# Editing a minibinder against glutamyl-tRNA amidotransferase

The target is a protein from a Chloroflexota bacterium, annotated as a glutamyl-tRNA amidotransferase, and may represent just one domain. The site is a mostly helical surface that mixes hydrophobic and charged side chains.

Target sequence: MAALHDQLTQDLAAAMRGGDHRSRDVIRFLRAAIKNAEIEKQRPLSDDDIRAIIRTQIKQRRDAIELFRKGGREDLAREEEAQIDVLQRYLPAQYNDSELAEIVVKVADALGASSPKDLGKVIGAVRAQVGERAEGRRISEAVRAELERRALTDTNV

The starting binder has 66 residues: DEDEEEEERELKKLQKLLQEAKHNPSKRAELFKFIKKLEKKKFSEKAELKLAEAFHEVRKLMAKDQ

Here is the predicted structure of the unmutated complex.
Amino acid sequence: MAALHDQLTQDLAAAMRGGDHRSRDVIRFLRAAIKNAEIEKQRPLSDDDIRAIIRTQIKQRRDAIELFRKGGREDLAREEEAQIDVLQRYLPAQYNDSELAEIVVKVADALGASSPKDLGKVIGAVRAQVGERAEGRRISEAVRAELERRALTDTNV
Amino acid sequence: DEDEEEEERELKKLQKLLQEAKHNPSKRAELFKFIKKLEKKKFSEKAELKLAEAFHEVRKLMAKDQ
């Protein structure tokens, strides 16, 4: 019923015909998770429901990447990154680093934020503005960087 | 202590199931369910790496079955 469900079905068929093993495997695994969630909830999933599953799978893979790199498994980390790229096709376009930094500056200015003491307030406001178009870790890192920069500049009082 | 003993038991079971699943497709769903159960528990960083490796491998194996 959801447009993403139909798109995933079409993309799976294309990946199988084109020999795109990575996309095939990622999409197969995602569709299984969707089916299980539909059974558990006893209703069809909306596009928003499906995107939430996708975000969960991305987060799980990012957590694994951190562990793989700390453990010297760069081979596994790179494969997980490639799988995240497949999943991201089905999410809203992400702000790049420059766009996110610009948003953080504007939000911090609007809130009068000048130091890391304002971190949580600025993070909350940025998250509210960017929605799904920037991941929370990226938001936190960008806000922290900006507020630390401001604190260093503002020490001339 | 008791948390380290439980962790060790779970990792031993994880390794056993992983070896079985490599050669027995019927064990792959069992391994996947076990890994999902373990993800809800807190483990040491070393054990989390082994869980992440097992999860990566079982996803790869199961994708070939479908």
């Amino acid at each position: 019923m959801a447009a993403l469900h139909d798109q995933l079905t079409q993309d799976l068929a294309a990946a199988m015909r084109g020999g795109d093993h990575r996309s095939r495997d990622v999409i197969r695994f995602l569709r299984a998770a969707i089916k299980n969630a539909e059974i558990e909830k006893q209703r069809p999933l909306s596009d928003d429901d499906i995107r939430a599953i996708i975000r969960t799978q991305i987060k799980q893979r990012r957590d694994a990447i951190e562990l793989f790199r700390k453990g010297g498994r760069e081979d596994l980390a790179r494969e997980e990154e490639a799988q995240i790229d497949v999943l991201q096709r089905y999410l809203p376009a992400q702000y790049n680093d420059s766009e996110l930094a610009e948003i953080v500056v504007k939000v911090a200015d609007a809130l009068g934020a000048s130091s890391p003491k304002d971190l949580g307030k600025v993070i909350g406001a940025v998250r509210a503005q960017v929605g799904e178009r920037a991941e929370g870790r990226r938001i936190s890192e960008a806000v922290r960087a900006e507020l630390e920069r401001r604190a260093l500049t503002d020490t001339n009082v | 202590d008791e948390d380290e003993e439980e962790e060790e038991r779970e990792l031993k079971k994880l390794q056993k199931l992983l070896q079985e699943a490599k050669h027995n497709p019927s064990k792959r769903a069992e391994l996947f369910k076990f890994i999902k159960k373990l993800e809800k528990k807190k483990f040491s960083e070393k054990a989390e790496l082994k869980l992440a490796e097992a999860f990566h491998e079982v996803r790869k194996l199961m994708a070939k079955d479908q």

All structures and outcomes here are computed by a model, not measured. Each trial edits the binder and is compared with the working design, the best one so far.

## 1. What does methionine do at position 55?

The first edit is methionine in place of Phe55, a third-helix residue that only grazes target Gln60. The result is a better predicted binder and becomes the working design. Met55 has no steady target contact, so the interface offers no clear explanation.

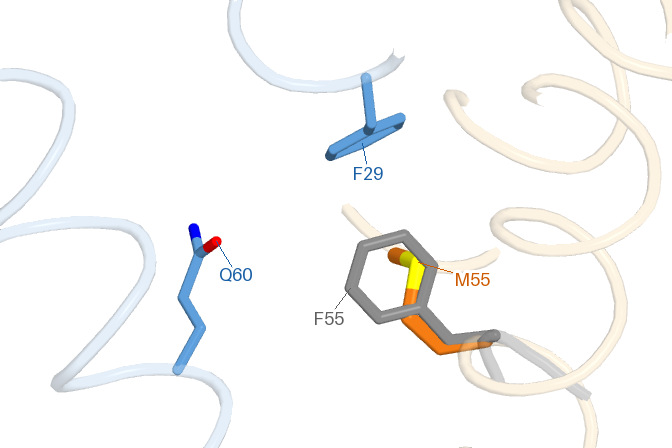
Methionine in place of Phe55 near target Phe29 and Gln60, with the old side chain gray, the new one orange and target residues blue. Dashes in these pictures mark polar contacts in a single prediction; only those that persist from model to model count as bonds in the text.

## 2. Does the proline at 25 matter?

Alanine goes in place of Pro25, in the second helix and without lasting target contact. Predicted binding is essentially unchanged, and the proline stays. Alanine makes no contact either.

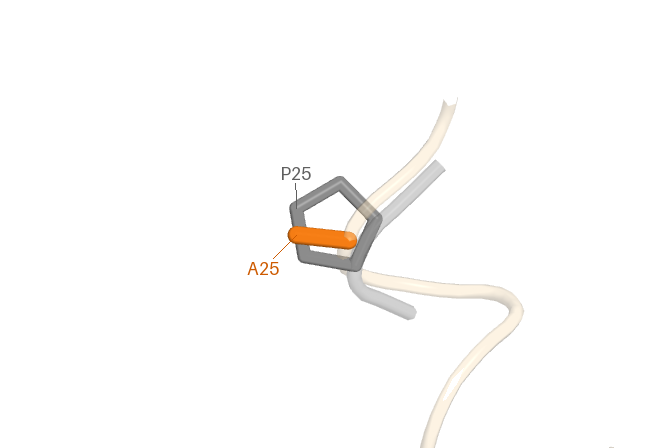
Alanine in place of Pro25, with no target residue close enough to draw.

## 3. How does an acid fare at 32?

This trial puts glutamate in place of Phe32, which packs from the second helix against target Phe29. The design is predicted to bind much more weakly. Glu32 loses that contact, probably because a carboxylate is a poor partner for an aromatic face.

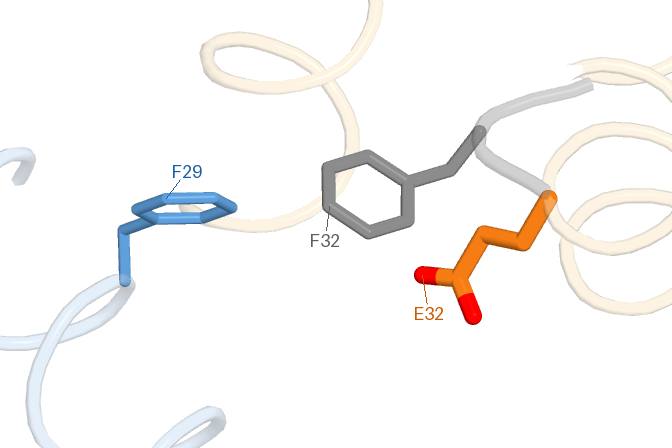
Glutamate in place of Phe32, beside target Phe29.

## 4. What happens when 56 and 59 change together?

Two third-helix edits put valine in place of His56 and glutamine in place of Arg59. His56 rests on target Leu76 and Glu79 and hydrogen-bonds to Glu80. Arg59 lies against target Phe29 and the like-charged Arg61, forming a salt bridge with Glu80.

By the model, this pair is far less likely to bind. Val56 touches only target Phe68, and Gln59 only Phe29. Losing both links to Glu80 is a plausible cause, though the edits cannot be separated here.

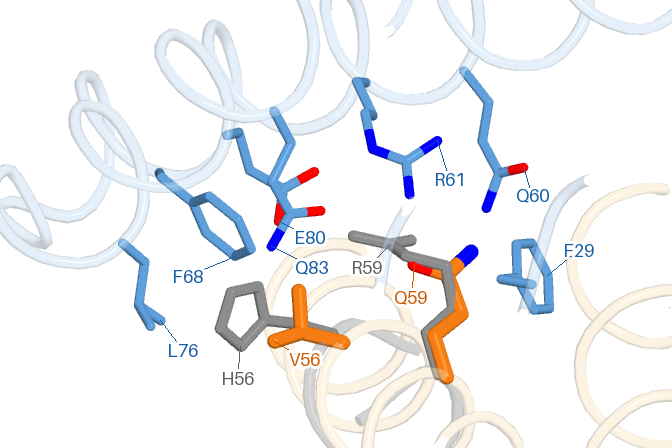
Valine in place of His56 and glutamine in place of Arg59, with target Phe29, Phe68, Leu76 and Glu80.

## 5. What does isoleucine do at 63?

Isoleucine goes in place of Ala63, which sits against target Asp25 late in the third helix and makes a backbone hydrogen bond with Arg28. This gives a much poorer predicted binder. Ile63 still meets Asp25, but the hydrogen bond disappears, and the extra bulk may crowd a close approach.

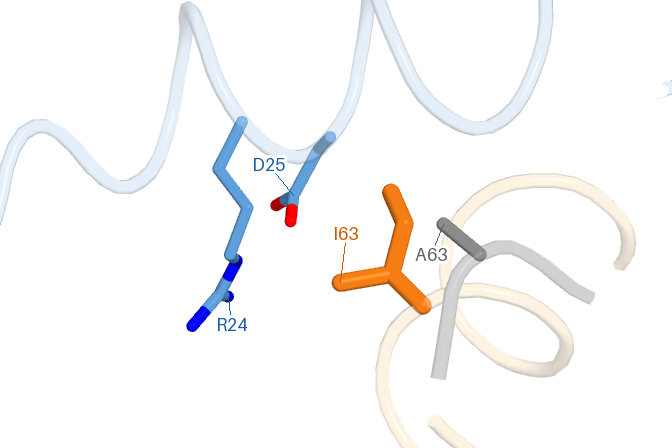
Isoleucine in place of Ala63, near target Arg24 and Asp25.

## 6. What about two uncharged residues at 36 and 59?

Asparagine goes in place of Lys36, a second-helix residue brushing target Gln60, and isoleucine in place of Arg59, the partner of target Glu80. Binding is predicted to be far weaker. The model cannot place this binder with confidence, so there are no contacts to interpret.

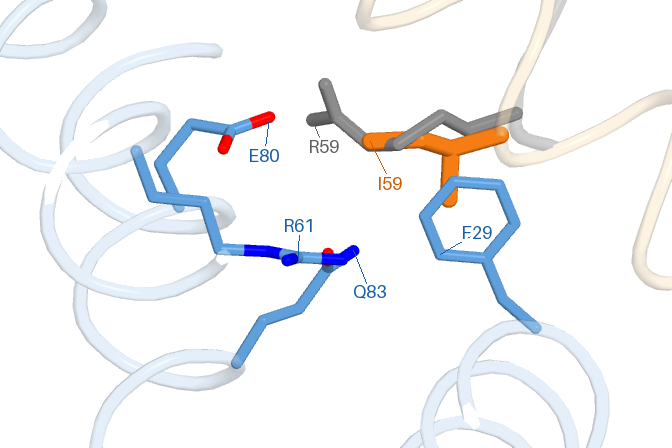
Isoleucine in place of Arg59, with target Phe29, Arg61, Glu80 and Gln83.

## 7. How do edits at 48 and 62 play out?

Along the third helix, lysine goes in place of Glu48, which leans on target Leu67, and isoleucine in place of Met62, which leans on target Phe29. The model rates the pair more likely to bind, and both enter the working design.

Each keeps its partner, and binder Gln66 gains target Ala32. Meanwhile the binder loses Glu45's salt bridge to Lys70, Glu53's packing on Phe68 and Ala63's hydrogen bond to Arg28. Isoleucine may fit Phe29 more snugly, but neither edit can claim the gain alone.

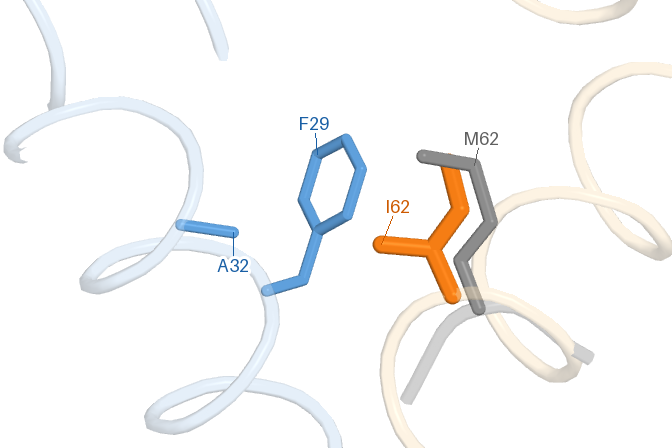
Isoleucine in place of Met62, beside target Phe29 and Ala32.

## 8. What if glutamine at 59 has a different companion?

Lysine goes in place of Glu39, a second-helix residue with no steady contact, and glutamine in place of Arg59, which bridges to target Glu80. Predicted binding holds level, and neither edit is kept.

Lys39 stays clear of the target. Gln59 retains target Phe29 and hydrogen-bonds to Arg61, perhaps offsetting the lost salt bridge. This points toward His56 as the costly loss in trial 4.

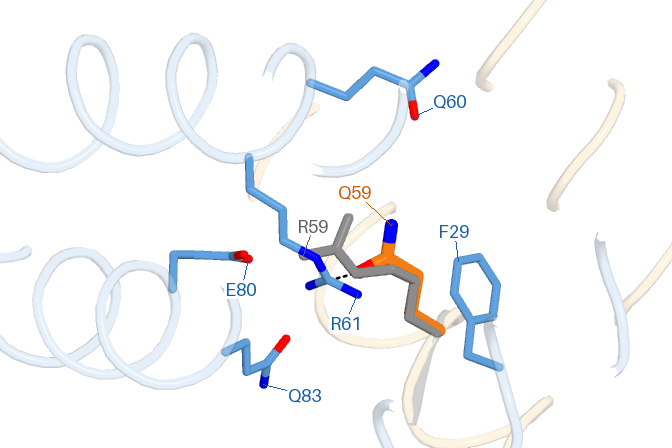
Glutamine in place of Arg59, with target Phe29, Arg61 and Glu80.

## 9. How do glycine at 45 and a ring at 59 combine?

Glycine goes in place of Glu45, a third-helix residue now just skimming target Leu67 and Lys70. Phenylalanine goes in place of Arg59, between target Phe29, Arg61 and Glu80. Together they make a far poorer predicted binder.

Gly45 has no stable contact, while Phe59 reaches target Asp25, Val26, Phe29 and Gln83. New contacts form elsewhere, but binder Phe32 and Gln66 lose their packing, suggesting a shifted pose.

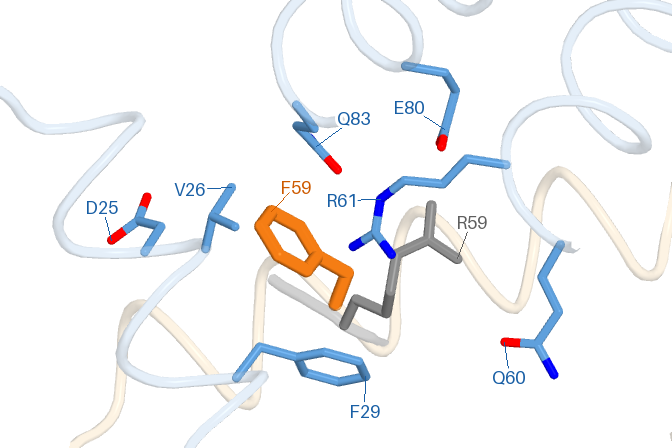
Phenylalanine in place of Arg59, among target Asp25, Val26, Phe29, Glu80 and Gln83.

## 10. What follows from moving a positive charge?

The edits are alanine in place of Lys36, barely in reach of target Gln60, and arginine in place of Ile62, on target Phe29. Predicted binding weakens sharply. Ala36 makes no steady contact, and although Arg62 still touches Phe29, binder Phe32 no longer does. A charge may disrupt this hydrophobic cluster.

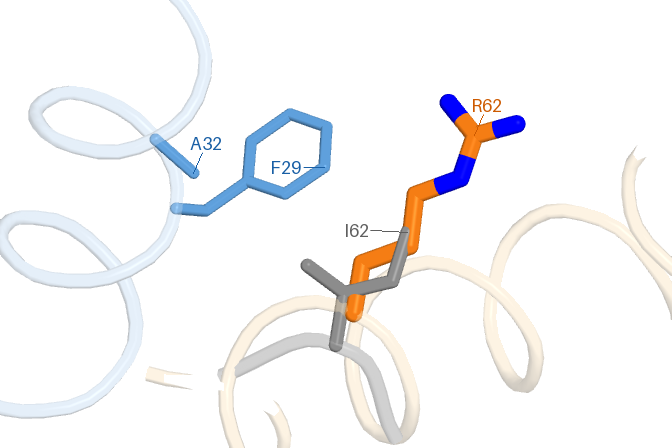
Arginine in place of Ile62, near target Phe29 and Ala32.

## 11. What if both 32 and 62 change?

Tryptophan goes in place of Phe32 and threonine in place of Ile62, both of which pack against target Phe29. The design is much less likely to bind, by the model. Both new residues still touch Phe29, so the contacts alone don't explain it. Tryptophan may be too large, or threonine too polar.

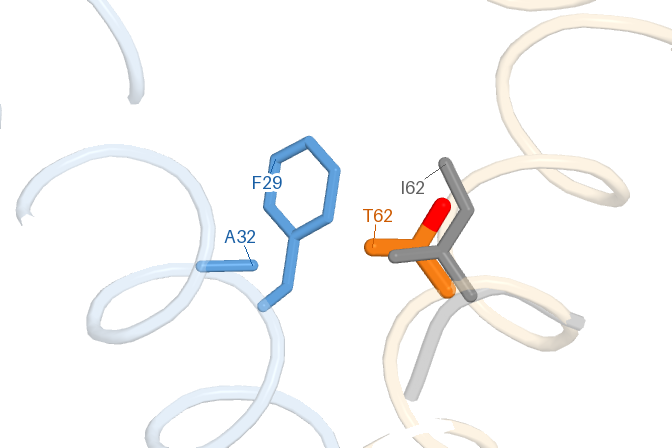
Threonine in place of Ile62, near target Phe29 and Ala32.

## 12. How does the binder's far end respond?

This trial has glutamate in place of Ile62, on target Phe29, and histidine in place of Gln66, the terminal residue lying on target Arg28 and Ala32. It is predicted to bind far more weakly.

His66 keeps only Arg28, and binder Glu45 regains its salt bridge to Lys70. Glu62 remains against Phe29, where a charge is probably unwelcome, though His66 may share the blame.

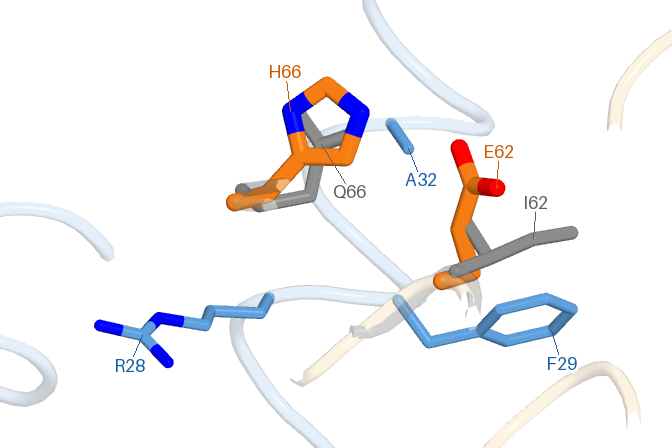
Glutamate in place of Ile62 and histidine in place of Gln66, with target Arg28, Phe29 and Ala32.

## 13. What do polar residues do at 32 and 63?

Glutamine goes in place of Phe32, on target Phe29, and arginine in place of Ala63, on target Asp25. A much poorer predicted binder results. Arg63 touches Asp25 and Arg28 and restores the backbone hydrogen bond, but Gln32 scarcely reaches Phe29 and binder Gln66 leaves Ala32. Both positions have already proved sensitive, so either edit could be responsible.

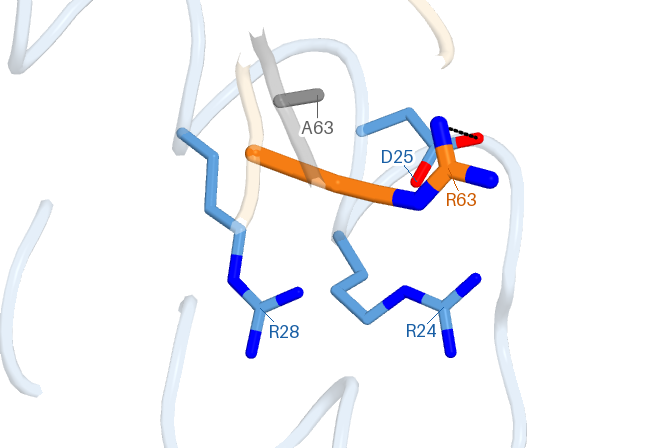
Arginine in place of Ala63, with target Arg24, Asp25 and Arg28.

## 14. What does phenylalanine at 59 do alone?

The only edit is phenylalanine in place of Arg59, the salt-bridge partner of target Glu80. The model finds binding far less likely. The ring again meets target Asp25, Val26, Phe29 and Gln83, and binder Gln66 loses Ala32.

This edit alone could account for trial 9. Since glutamine was tolerated without the salt bridge, the problem is probably a bulky nonpolar group in a partly polar pocket.

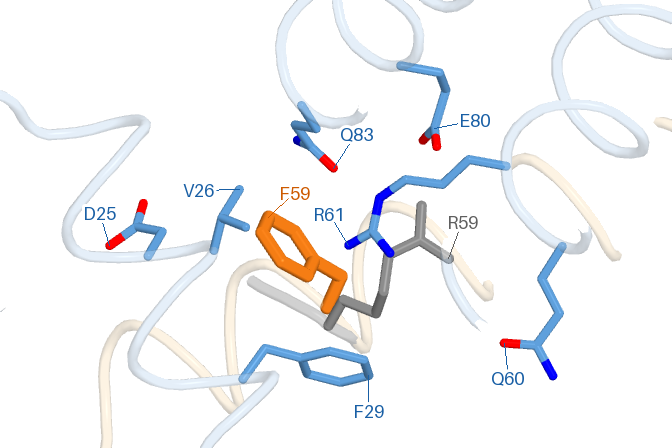
Phenylalanine in place of Arg59, with target Asp25, Val26, Phe29, Arg61, Glu80 and Gln83.

## 15. How about a ring at 39 and lysine at 59?

Phenylalanine goes in place of Glu39, which has no steady partner, and lysine in place of Arg59, beside target Phe29, Arg61 and Glu80. This design is predicted to bind more tightly and becomes the working design.

Phe39 packs against target Leu67, while Lys59 keeps Phe29 and the Glu80 salt bridge, still near Arg61. The added hydrophobic contact may help, as may the slimmer cation.

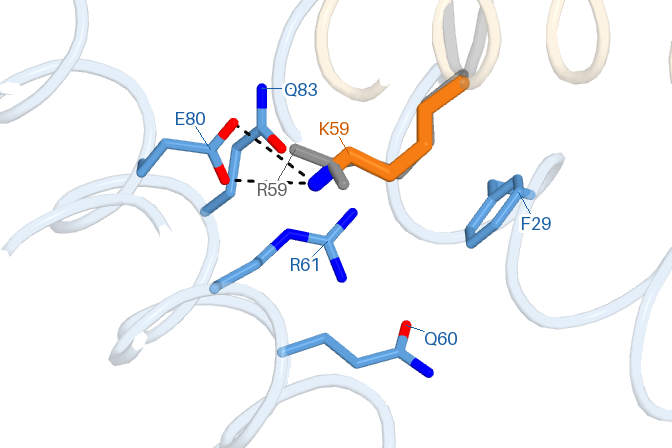
Lysine in place of Arg59, with target Phe29, Arg61 and Glu80.

## 16. What do edits at 10 and 39 bring?

Tyrosine goes in place of Glu10, in the first helix and off the interface, and lysine in place of Phe39, on target Leu67. Predicted binding is far weaker. Neither newcomer holds a target contact. Binder Glu53 regains Phe68, but Phe32 loses Phe29 and Ala52 loses Leu67, so the hydrophobic packing seems to loosen.

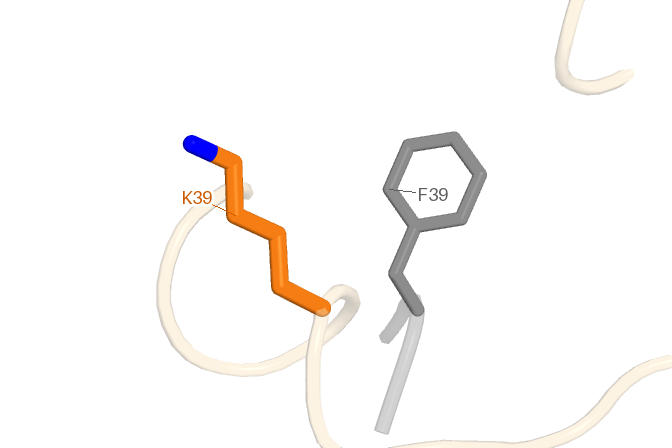
Lysine in place of Phe39, with the old binder laid onto the new pose and no target residue close enough to draw.

## 17. And edits at 2 and 39?

Valine goes in place of Glu2, another first-helix residue without target contact, alongside lysine in place of Phe39, Leu67's partner. This is a poorer predicted binder, by a smaller margin. The contacts change just as in trial 16, so they don't explain the difference in size.

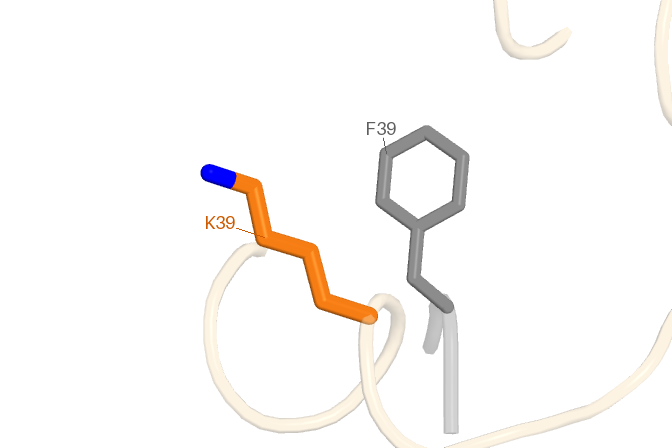
Lysine in place of Phe39, the old binder overlaid on the new pose, with no target residue near enough to show.

## 18. What about edits at 39 and 51?

Lysine again goes in place of Phe39, on target Leu67, now with valine in place of Leu51, a third-helix residue lacking steady contact. The design is about as likely to bind, by the model, and is not adopted.

Lys39 grazes target Gln60, Val51 stays off the target, and binder Phe32 keeps Phe29. The ring at 39 therefore looks dispensable in some settings, and the two preceding losses cannot be pinned on its removal alone.

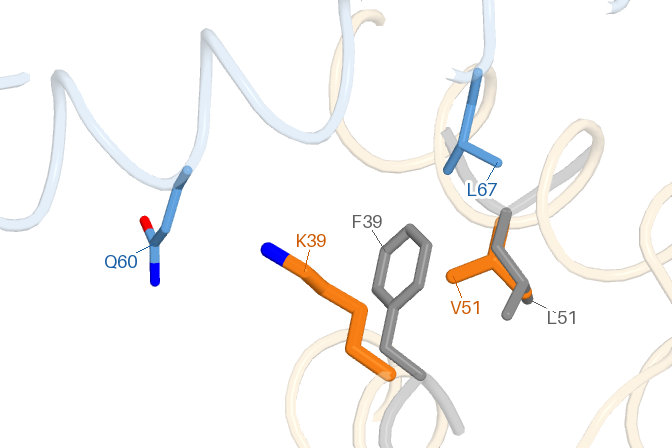
Lysine in place of Phe39 and valine in place of Leu51, with target Gln60 and Leu67.

## What does this target want from a binder?

The best design comes from trial 15 and carries Phe39, Lys48, Met55, Lys59 and Ile62. It is a far better predicted binder than the start, with a confidently modelled interface.

Its sequence: DEDEEEEERELKKLQKLLQEAKHNPSKRAELFKFIKKLFKKKFSEKAKLKLAEAMHEVKKLIAKDQ

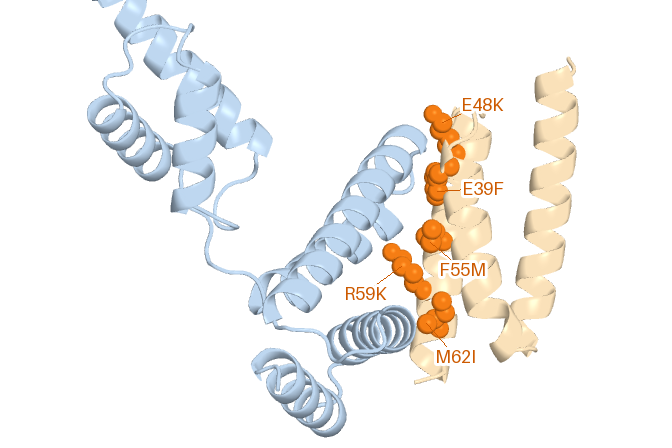
The final complex, target pale blue and binder pale orange, with side chains that differ from the start as orange spheres.

The predictions favor hydrophobic packing around target Phe29, supplied by binder Phe32 and Ile62. Target Leu67 and Phe68 form a second patch, covered by binder Phe39, Lys48, Leu49 and Ala52, though Phe39 is not always needed.

At target Glu80, they favor keeping binder His56 and a flexible polar residue at 59: lysine, arginine or, in one pairing, glutamine. Binder Glu53 pairs with target Arg73 and Gln66 rests on Arg28 and Ala32, while a small alanine at 63 suits the approach to Asp25.

The model argues against glutamate at 32, phenylalanine at 59 and isoleucine at 63. Polar or charged residues at 62 also look unfavorable, although they were tried only alongside other edits.